The target is RecX from a Lachnospiraceae bacterium, a member of a protein family known for regulating the recombinase RecA.

Target sequence: MTVTKIEPVTKTRYRIYVDGQFAFILYKGELSRYLIAEDAEITEETYETIRTEVILKRVKLKAMHLLSDMDRTEGQLRTKLRQGGYTEDMIDAAVDYVKSFGYIDDEAYVKRFIAGRKDKKSRREIYAALCRKGIPKEQIEAAMEDCYEKEDSCGAIRKILEKKKYDPATAKDEEKRRIMGFLTRRGFSYDDIRQVIQVSEWNA

The site is mostly helical. At one end, target T12, R13 and Y27 lie beside a charged region that includes E30, R33, E53, K57 and R58. The surface continues along L61, K62, M64, H65 and S68 to an aromatic cluster of Y97, F101 and Y103.

Starting binder: MNKEKLKELKEKLEKFEEAMEKKKDKKSLRKLMRALIKLMYESEEVMREEGEEDYLKLMEKVLNAQPQFKKILQ

The two are predicted to dock like this:
């Protein structure tokens, strides 16, 4: 196998091409250690040693570092690792590694996300946020069915009304219209908004 | 300065291994592992640029400890 190109990425990191294809990014000291230079011949054994003893361990450490300070979804982790310049097969290996120990659990992540927000956010808001976190729509729908109920929606509406100091005994028609519009824009259903506001007015 | 970083990494790994053997609480074990991973990650450029074989051995130990560590946290 022939090192066909060495391209600096930073002062300390170099993109290495083998037989015309991108192989890995190495530090300057690693070039010396493995005798990596343009037009140099390397054995398949050296190539695989670099992949398994240097790159794979590096991407695993990066994955664990990214997961040590905050929860992430699989999609979020993969995005961060691509930004680090790792190939898809190295990313796949690192993701499989961290999944095998439960460092990533998208099902648990989604359940915790819903549980932490269902008392103040609409179903639609939570759904949209989970989509942005890279969770498949089918997985979100299943989790919402288990974890977000009509009473959660109504409870979130009541909490918003309390925070905004909406008083059903003294609210004017214009104030009521404004709060209903606000709740609609937040993604709450008309049925849930009407139910909460009507019950509040009757109990006032 | 590599010698000092390598010593610090070895000491943190030893503290973590001792805490595992003594069955310290889960919160203490997470804190030790997080600190160890952070220091190892932050040290990589310095240690790898000079081709430190001892750093690679420590990294392998940390990676190989993960299955047992996560079982204890479950």
């Amino acid at each position: 196998m022939t090192v066909t190109k060495i391209e600096p990425v930073t002062k300390t990191r170099y993109r290495i091409y083998v037989d015309g294809q991108f192989a890995f990014i190495l530090y300057k000291g690693e070039l010396s250690r493995y005798l990596i230079a343009e037009d140099a011949e390397i054995t398949e054994e050296t190539y695989e040693t670099i992949r398994t003893e240097v790159i794979l361990k590096r991407v695993k450490l990066k994955a664990m570092h990214l997961l040590s300070d905050m929860d992430r979804t699989e999609g979020q982790l993969r995005t961060k690792l691509r930004q680090g310049g790792y190939t898809e097969d190295m990313i796949d290996a690192a993701v499989d590694y961290v999944k095998s120990f439960g460092y990533i659990d998208d099902e648990a992540y989604v359940k915790r996300f819903i549980a932490g927000r269902k008392d103040k956010k609409s179903r639609r808001e939570i759904y949209a946020a989970l989509c942005r976190k890279g969770i498949p729509k089918e997985q979100i729908e299943a989790a919402m069915e288990d974890c977000y109920e009509k009473e959660d929606s109504c409870g979130a509406i009541r909490k918003i009304l309390e925070k905004k100091k909406y008083d059903p005994a003294t609210a004017k028609d214009e104030e009521k219209r404004r709060i209903m519009g606000f709740l609609t824009r937040r993604g709450f259903s008309y049925d849930d908004i009407r139910q909460v506001i009507q019950v509040s007015e009757w109990n006032a | 300065m590599n010698k000092e970083k390598l010593k610090e990494l070895k000491e943190k790994l030893e503290k973590f291994e001792e805490a595992m053997e003594k069955k310290k609480d889960k919160k203490s074990l997470r804190k030790l592992m997080r600190a160890l991973i952070k220091l190892m990650y932050e040290s990589e450029e310095v240690m790898r640029e000079e081709g430190e074989e001892d750093y690679l051995k420590l990294m392998e130990k940390v990676l190989n400890a993960q299955p047992q560590f996560k079982k204890i946290l479950q």

This 74-residue minibinder lays its second helix across the target from S68 to Y27, while its third runs from target K57 to the aromatic cluster. Each mutant is compared with the reference, the best design so far. All structures and binding effects here are computed, so they are plausible estimates and not measurements.

## Mutant 1: positions 49 and 55

E49→G with Y55→W is predicted to be neutral. In the binder's second helix, glycine loses the backbone hydrogen bond that E49 makes to target G29. In the third, tryptophan settles against target L61, which the tyrosine only grazes. The effects may cancel or both be small, and the starting design remains the reference.

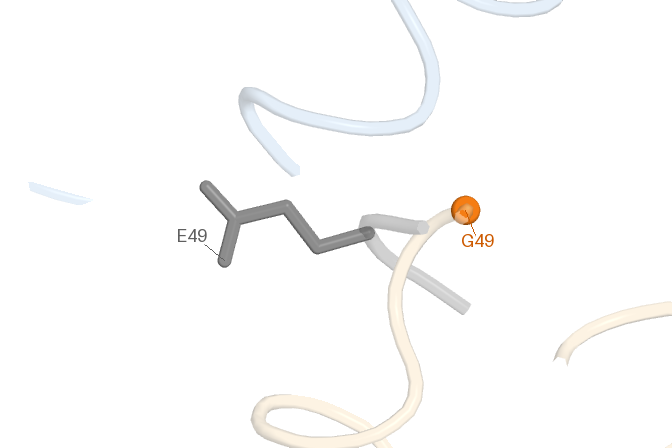
E49→G, with the old binder laid onto the new pose and the old side chain gray, the new orange; target residues, blue in the close-ups, are too distant to appear here. Dashes in these pictures mark polar contacts in a single prediction; the text goes by what most predictions agree on, which may be fewer bonds.

## Mutant 2: positions 44, 45, 59 and 67

Together, E44→D, E45→I, M59→L and P67→M are predicted to weaken binding. The shorter D44 keeps the salt bridge to target R58 but trades contact with Y27 for L61, and I45 cannot hydrogen-bond to target T12. In the third helix, L59 additionally reaches target L61, and M67 reaches Y97. This extra hydrophobic contact apparently does not make up for the losses around target Y27.

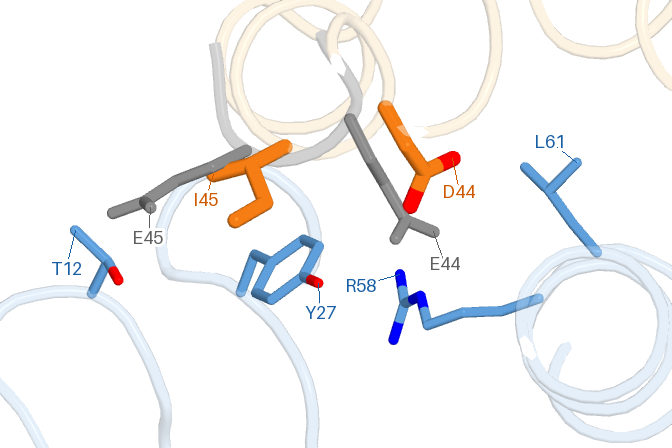
E44→D and E45→I beside target T12, Y27, R58 and L61.

## Mutant 3: positions 63 and 67

With L63→F and P67→L in the third helix, the modelled interface deteriorates. Binder L63 lies among target K57, K60, M64 and Y97, with a backbone hydrogen bond to Y97; phenylalanine keeps only the lysines. L67 also loses the proline's contact with target F101. The bulkier side chains may keep this helix from seating against the aromatic cluster.

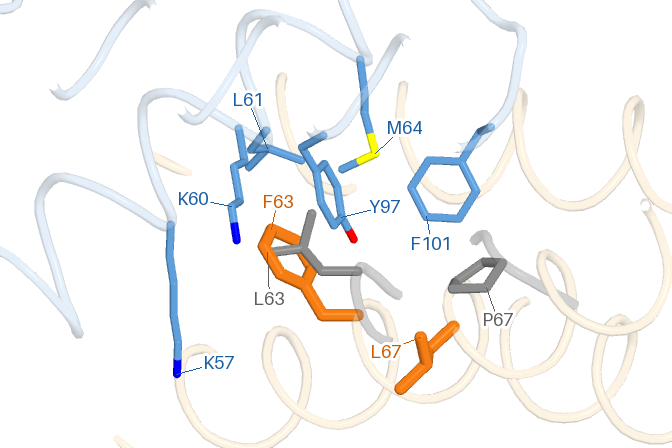
L63→F and P67→L with target K57, K60, L61, M64, Y97 and F101.

## Mutant 4: positions 41 and 49

Y41→L and E49→S are expected to leave affinity about unchanged. Binder Y41 spans target L61, K62 and H65 and hydrogen-bonds to K62, whereas leucine keeps only H65. S49 has no lasting target contact. Neighbours may compensate, since binder K38 now leans on target H65, and binder M59 and L63 cover target L61.

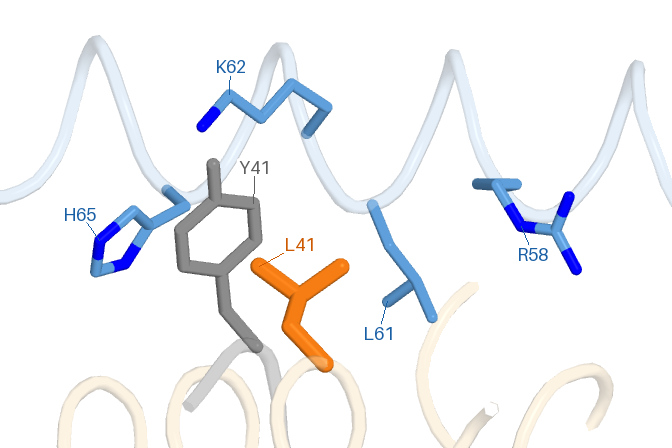
Y41→L among target R58, L61, K62 and H65.

## Mutant 5: positions 38, 60, 63 and 66

K38→N, E60→I, L63→A and Q66→S are strongly disfavored by the calculation. The binder can no longer be placed reliably, so only the old contacts are informative. Binder K38 merely brushes target H65, but E60 pairs with target K57, and L63 and Q66 both reach target M64 and Y97. Removing the acid while shortening both of those side chains probably strips the third helix of much of its grip.

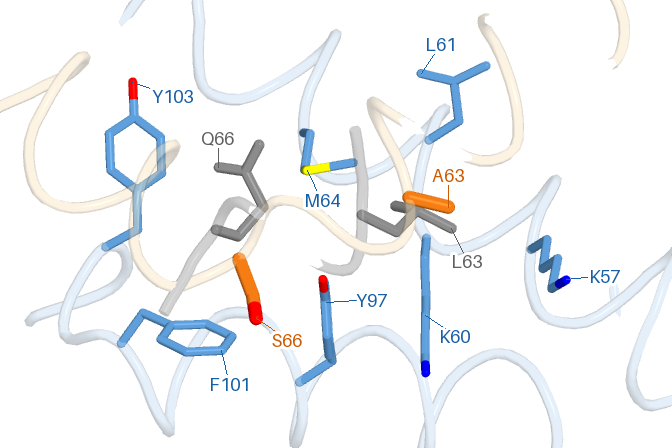
L63→A and Q66→S with target K57, K60, L61, M64, Y97, F101 and Y103.

## Mutant 6: positions 44, 45, 48 and 56

The combination of E44→L, E45→R, R48→Q and L56→S is predicted to be neutral. L44 still touches target R58 but cannot form a salt bridge. R45 and Q48 stay on target Y27, giving up the hydrogen bond to T12 and the salt bridge to E30, respectively, and S56 is peripheral. Removing binder R48 from beside target R58 may relieve enough repulsion to offset these losses, and binder E49 takes over the bond to target T12.

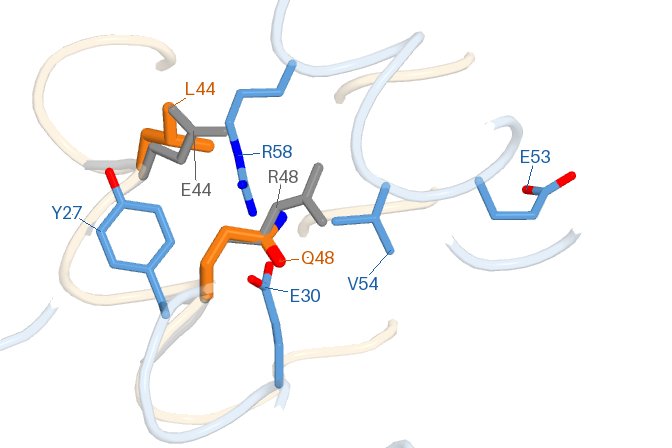
R48→Q and E44→L with target Y27, E30, E53, V54 and R58.

## Mutant 7: positions 41 and 53

Y41→F with E53→M is expected to reduce affinity. F41 stays against target K62 and H65 but loses L61 and the hydrogen bond to K62. Binder M53 lies against target R33, which the glutamate scarcely reaches. Since leucine is tolerated at 41 in mutant 4, the missing hydroxyl is an incomplete explanation; losing an acid near target R33 may also matter.

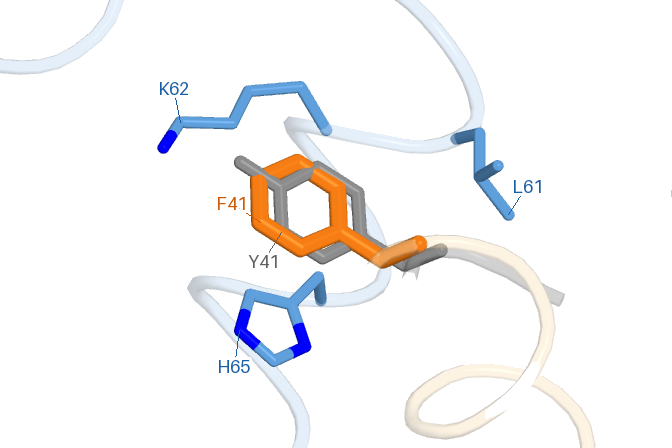
Y41→F beside target L61, K62 and H65.

## Mutant 8: positions 37 and 70

I37→E and K70→F are predicted to weaken binding sharply. Binder I37 rests on target M64 and H65, while glutamate keeps only M64 and brings a charge to a largely nonpolar patch. Near the end of the third helix, F70 retains target F101 but loses Y103. Either could be costly, and a new salt bridge from binder K38 to target D69 does not rescue the pair.

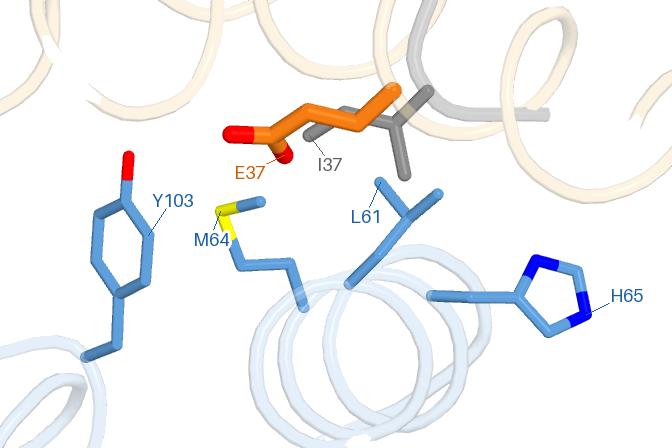
I37→E with target L61, M64, H65 and Y103.

## Mutant 9: positions 42, 52, 55 and 70

With E42→D, E52→P, Y55→W and K70→M, the modelled interface improves. M70 touches target F101 and Y103 as the lysine does, plausibly offering the rings a similarly flexible chain without the charge. Loop residue P52 gains contact with target R33, W55 meets target L61, and D42 stays clear of the target.

Elsewhere, binder E44 gains a hydrogen bond to target Y27, and binder R48 exchanges its salt bridge to target E30 for a bond to the backbone of target E53. No single mutation can take the credit, and all four pass into the new reference.

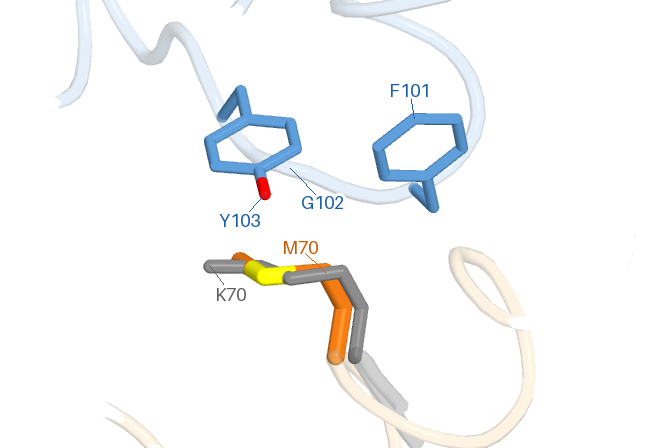
K70→M against target F101, G102 and Y103.

## Mutant 10: positions 52 and 66

P52→D and Q66→M are predicted to strengthen binding. M66 gives up the glutamine's hydrogen bond and contact with target Y103 but stays among M64, Y97 and F101, a hydrophobic setting that should suit methionine. D52 loses the proline's contact with target R33, though its charge may complement this basic region. Binder I37 shifts from target L61 toward S68, and binder W55 leaves L61. Both mutations are kept, making this the reference.

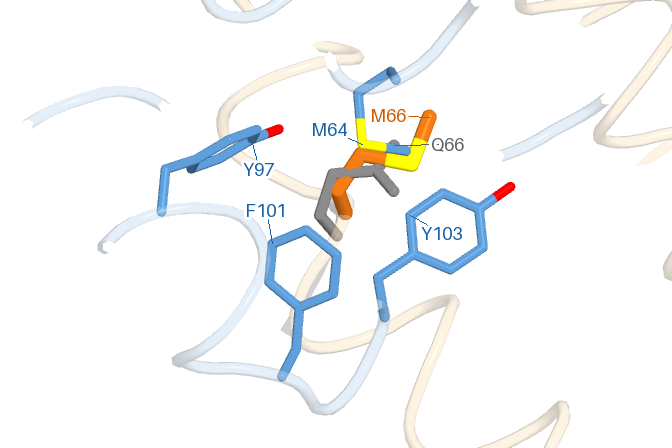
Q66→M among target M64, Y97, F101 and Y103.

## Mutant 11: positions 45 and 60

E45→R with E60→D makes little difference to predicted binding. In the reference, binder E45 hydrogen-bonds to target T12 and forms a salt bridge with R13. Arginine loses both bonds yet still lies along target T12 and Y27, which may be enough. D60 preserves the salt bridge to target K57.

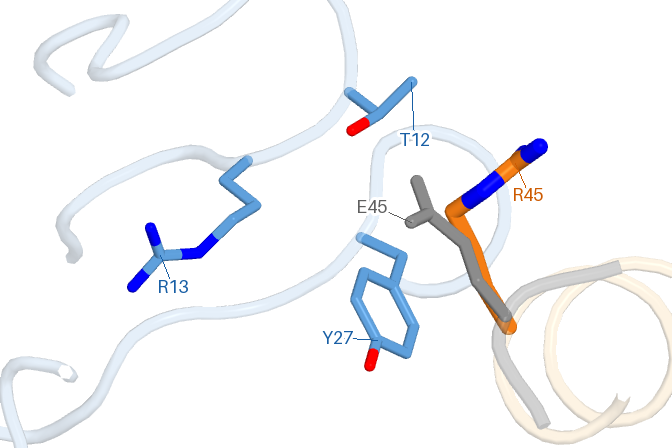
E45→R beside target T12, R13 and Y27.

## Mutant 12: positions 37, 40, 44 and 50

I37→W, M40→D, E44→V and E50→R are predicted to be highly deleterious, and no dependable binding mode emerges. Tryptophan may be too large for the space that binder I37 fills beside target M64, H65 and S68. Aspartate puts a charge where binder M40 covers target L61, and valine cannot reproduce the polar bonds from binder E44 to target Y27 and R58. Binder E50 is only marginally in contact, near target R33.

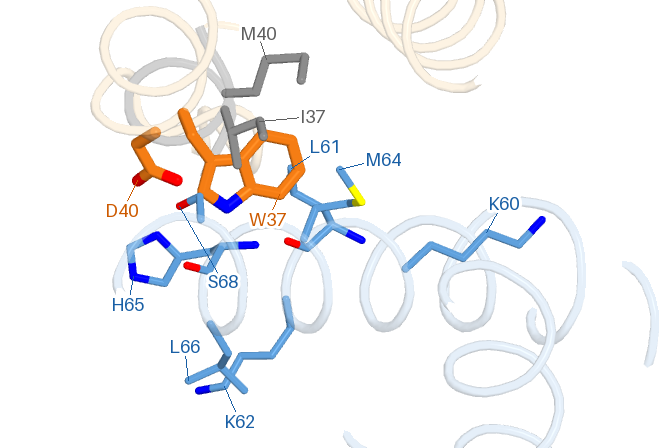
I37→W and M40→D, laid onto the earlier design's pose, with target K60, L61, K62, M64, H65, L66 and S68.

## Mutant 13: positions 44 and 48

The calculation disfavors E44→V with R48→I. V44 keeps only a nonpolar contact with target Y27, losing R58 and L61. I48 touches target Y27 and E30 but lacks the arginine's hydrogen bonds to target R33 and the E53 backbone. Two short, β-branched side chains probably serve this charged surface poorly, and they also favor helix less.

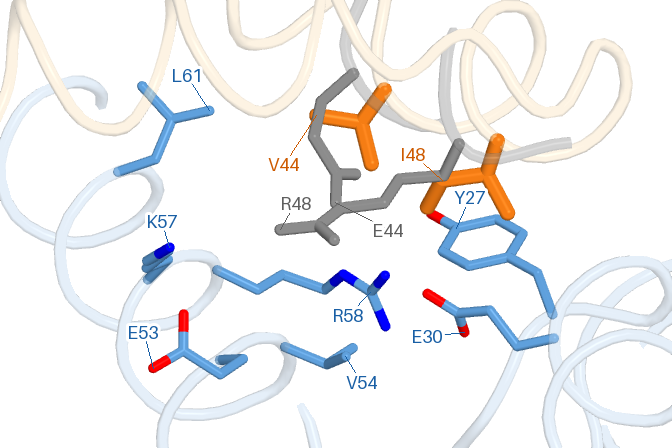
R48→I and E44→V with target Y27, E30, E53, V54, K57, R58 and L61.

## Mutant 14: positions 41, 44, 45 and 50

Y41→Q, E44→K, E45→R and E50→S are expected to reduce affinity greatly, leaving the binder's placement uncertain. Glutamine removes the ring lying over target L61, K62 and H65. The other mutations each remove an acid, and two install bases where the reference pairs with target R58 and R13. R45 is tolerated in mutants 6 and 11, so K44 or the accumulated positive charge is a likelier cause.

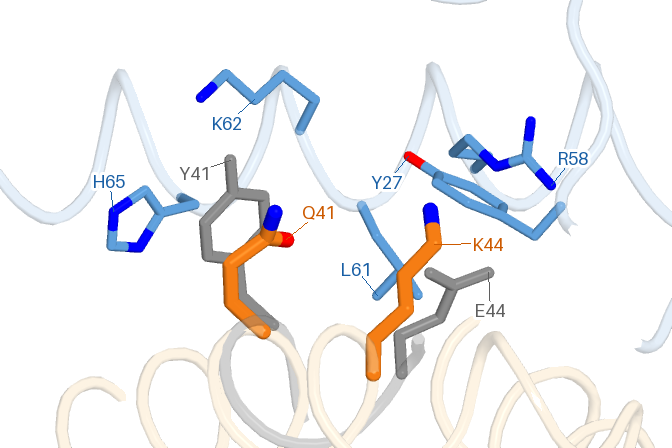
Y41→Q and E44→K with target Y27, R58, L61, K62 and H65.

## Mutant 15: positions 44, 48, 67 and 70

With E44→A, R48→L, P67→N and M70→L, the modelled interface deteriorates severely. A44 loses its hold on the target, and L48 retains only target Y27. N67 exchanges target F101 for a hydrogen bond to Y97, while L70 trades target Y103 for S100. The binder shifts, bringing its R30 to target F101 and Y103 and breaking the bond from its R34 to target S68. Both helices seem to have been loosened at once.

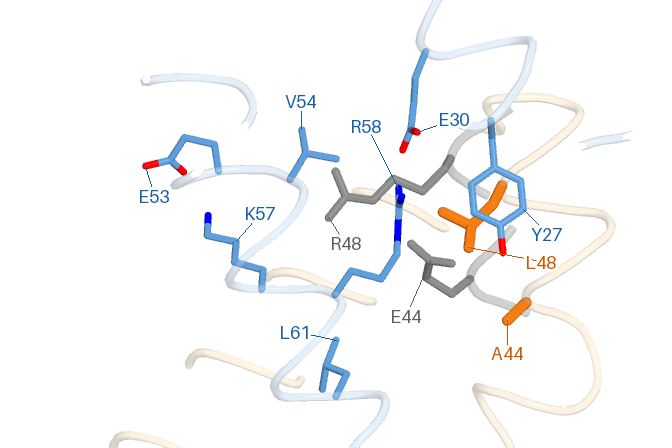
R48→L and E44→A with target Y27, E30, E53, V54, K57, R58 and L61.

## Mutant 16: positions 44, 49, 60 and 66

E44→L, E49→D, E60→R and M66→Y are predicted to weaken binding markedly. L44 keeps only target L61, and the shorter D49 loses the hydrogen bonds to the backbone of target K28 and G29. R60 pairs with target E53 but sits next to the positive K57, while Y66 swaps target Y97 for Y103. L44 is tolerated in mutant 6, where binder R48 is also replaced, so its cost probably depends on context.

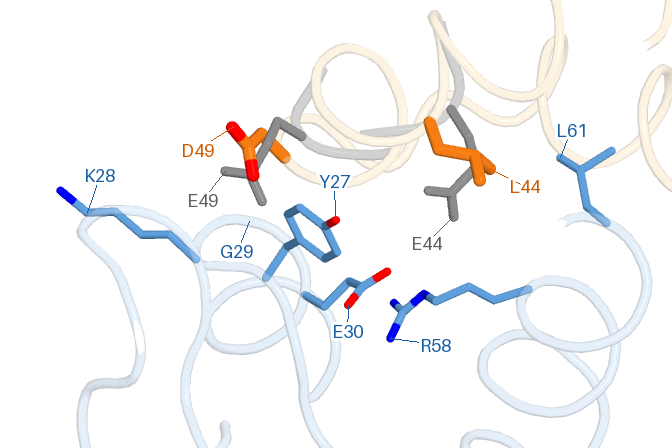
E44→L and E49→D with target Y27, K28, G29, E30, R58 and L61.

## Mutant 17: positions 34, 48, 60 and 74

R34→K, R48→D, E60→R and Q74→N are predicted to be neutral overall. K34 and the C-terminal N74 lose hydrogen bonds to the backbone of target S68 and F101, respectively. D48 forms salt bridges with target K57 and R58, despite lying near target E30, and R60 pairs with target E53. The charge pairs have in effect changed partners, which may balance the lost bonds.

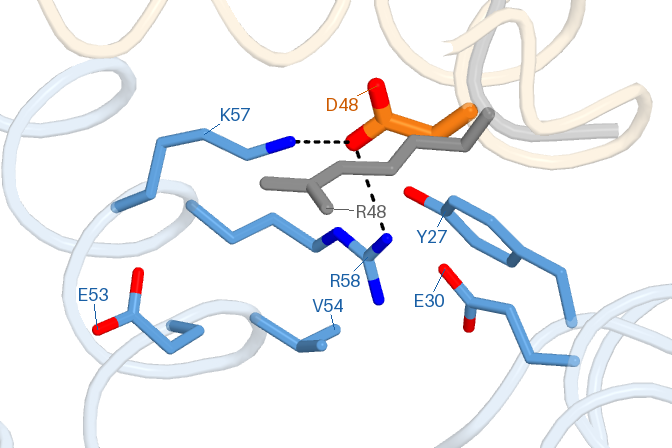
R48→D with target Y27, E30, E53, V54, K57 and R58.

## What the target wants

The best design overall is mutant 10, carrying E42→D, E52→D, Y55→W, Q66→M and K70→M. Its interface is modelled with confidence, and it is predicted to bind far better than the start.

Final binder: MNKEKLKELKEKLEKFEEAMEKKKDKKSLRKLMRALIKLMYDSEEVMREEGDEDWLKLMEKVLNAMPQFMKILQ

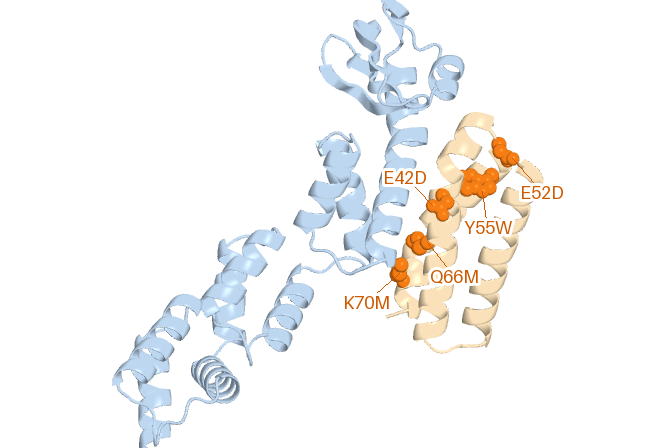
The final complex, with the target pale blue, the binder pale orange and side chains that differ from the start as orange spheres.

The predictions favor flexible hydrophobic side chains against the target's aromatic cluster: methionine at binder 66 and 70, supported by L63 and P67. Along target L61 to H65, they favor keeping binder I37 and M40, with tyrosine or possibly leucine at 41. Binder R34 and Q74 add hydrogen bonds to the target backbone at this end.

At the charged end, the predictions favor binder E44 against target Y27 and R58, although leucine can be accommodated in one context. Binder 48 appears to prefer a polar residue of either charge or none, while 45, 49 and 60 tolerate some variation.

The mutations to avoid, all judged in combination, are those that put charge at binder 37 or 40, aromatic bulk at 37, 63, 66 or 70, or very small side chains at 63 and 66. The calculation also disfavors replacing P67, pairing small nonpolar residues at 44 with aliphatic ones at 48, and adding positive charge at 44 and 45 together.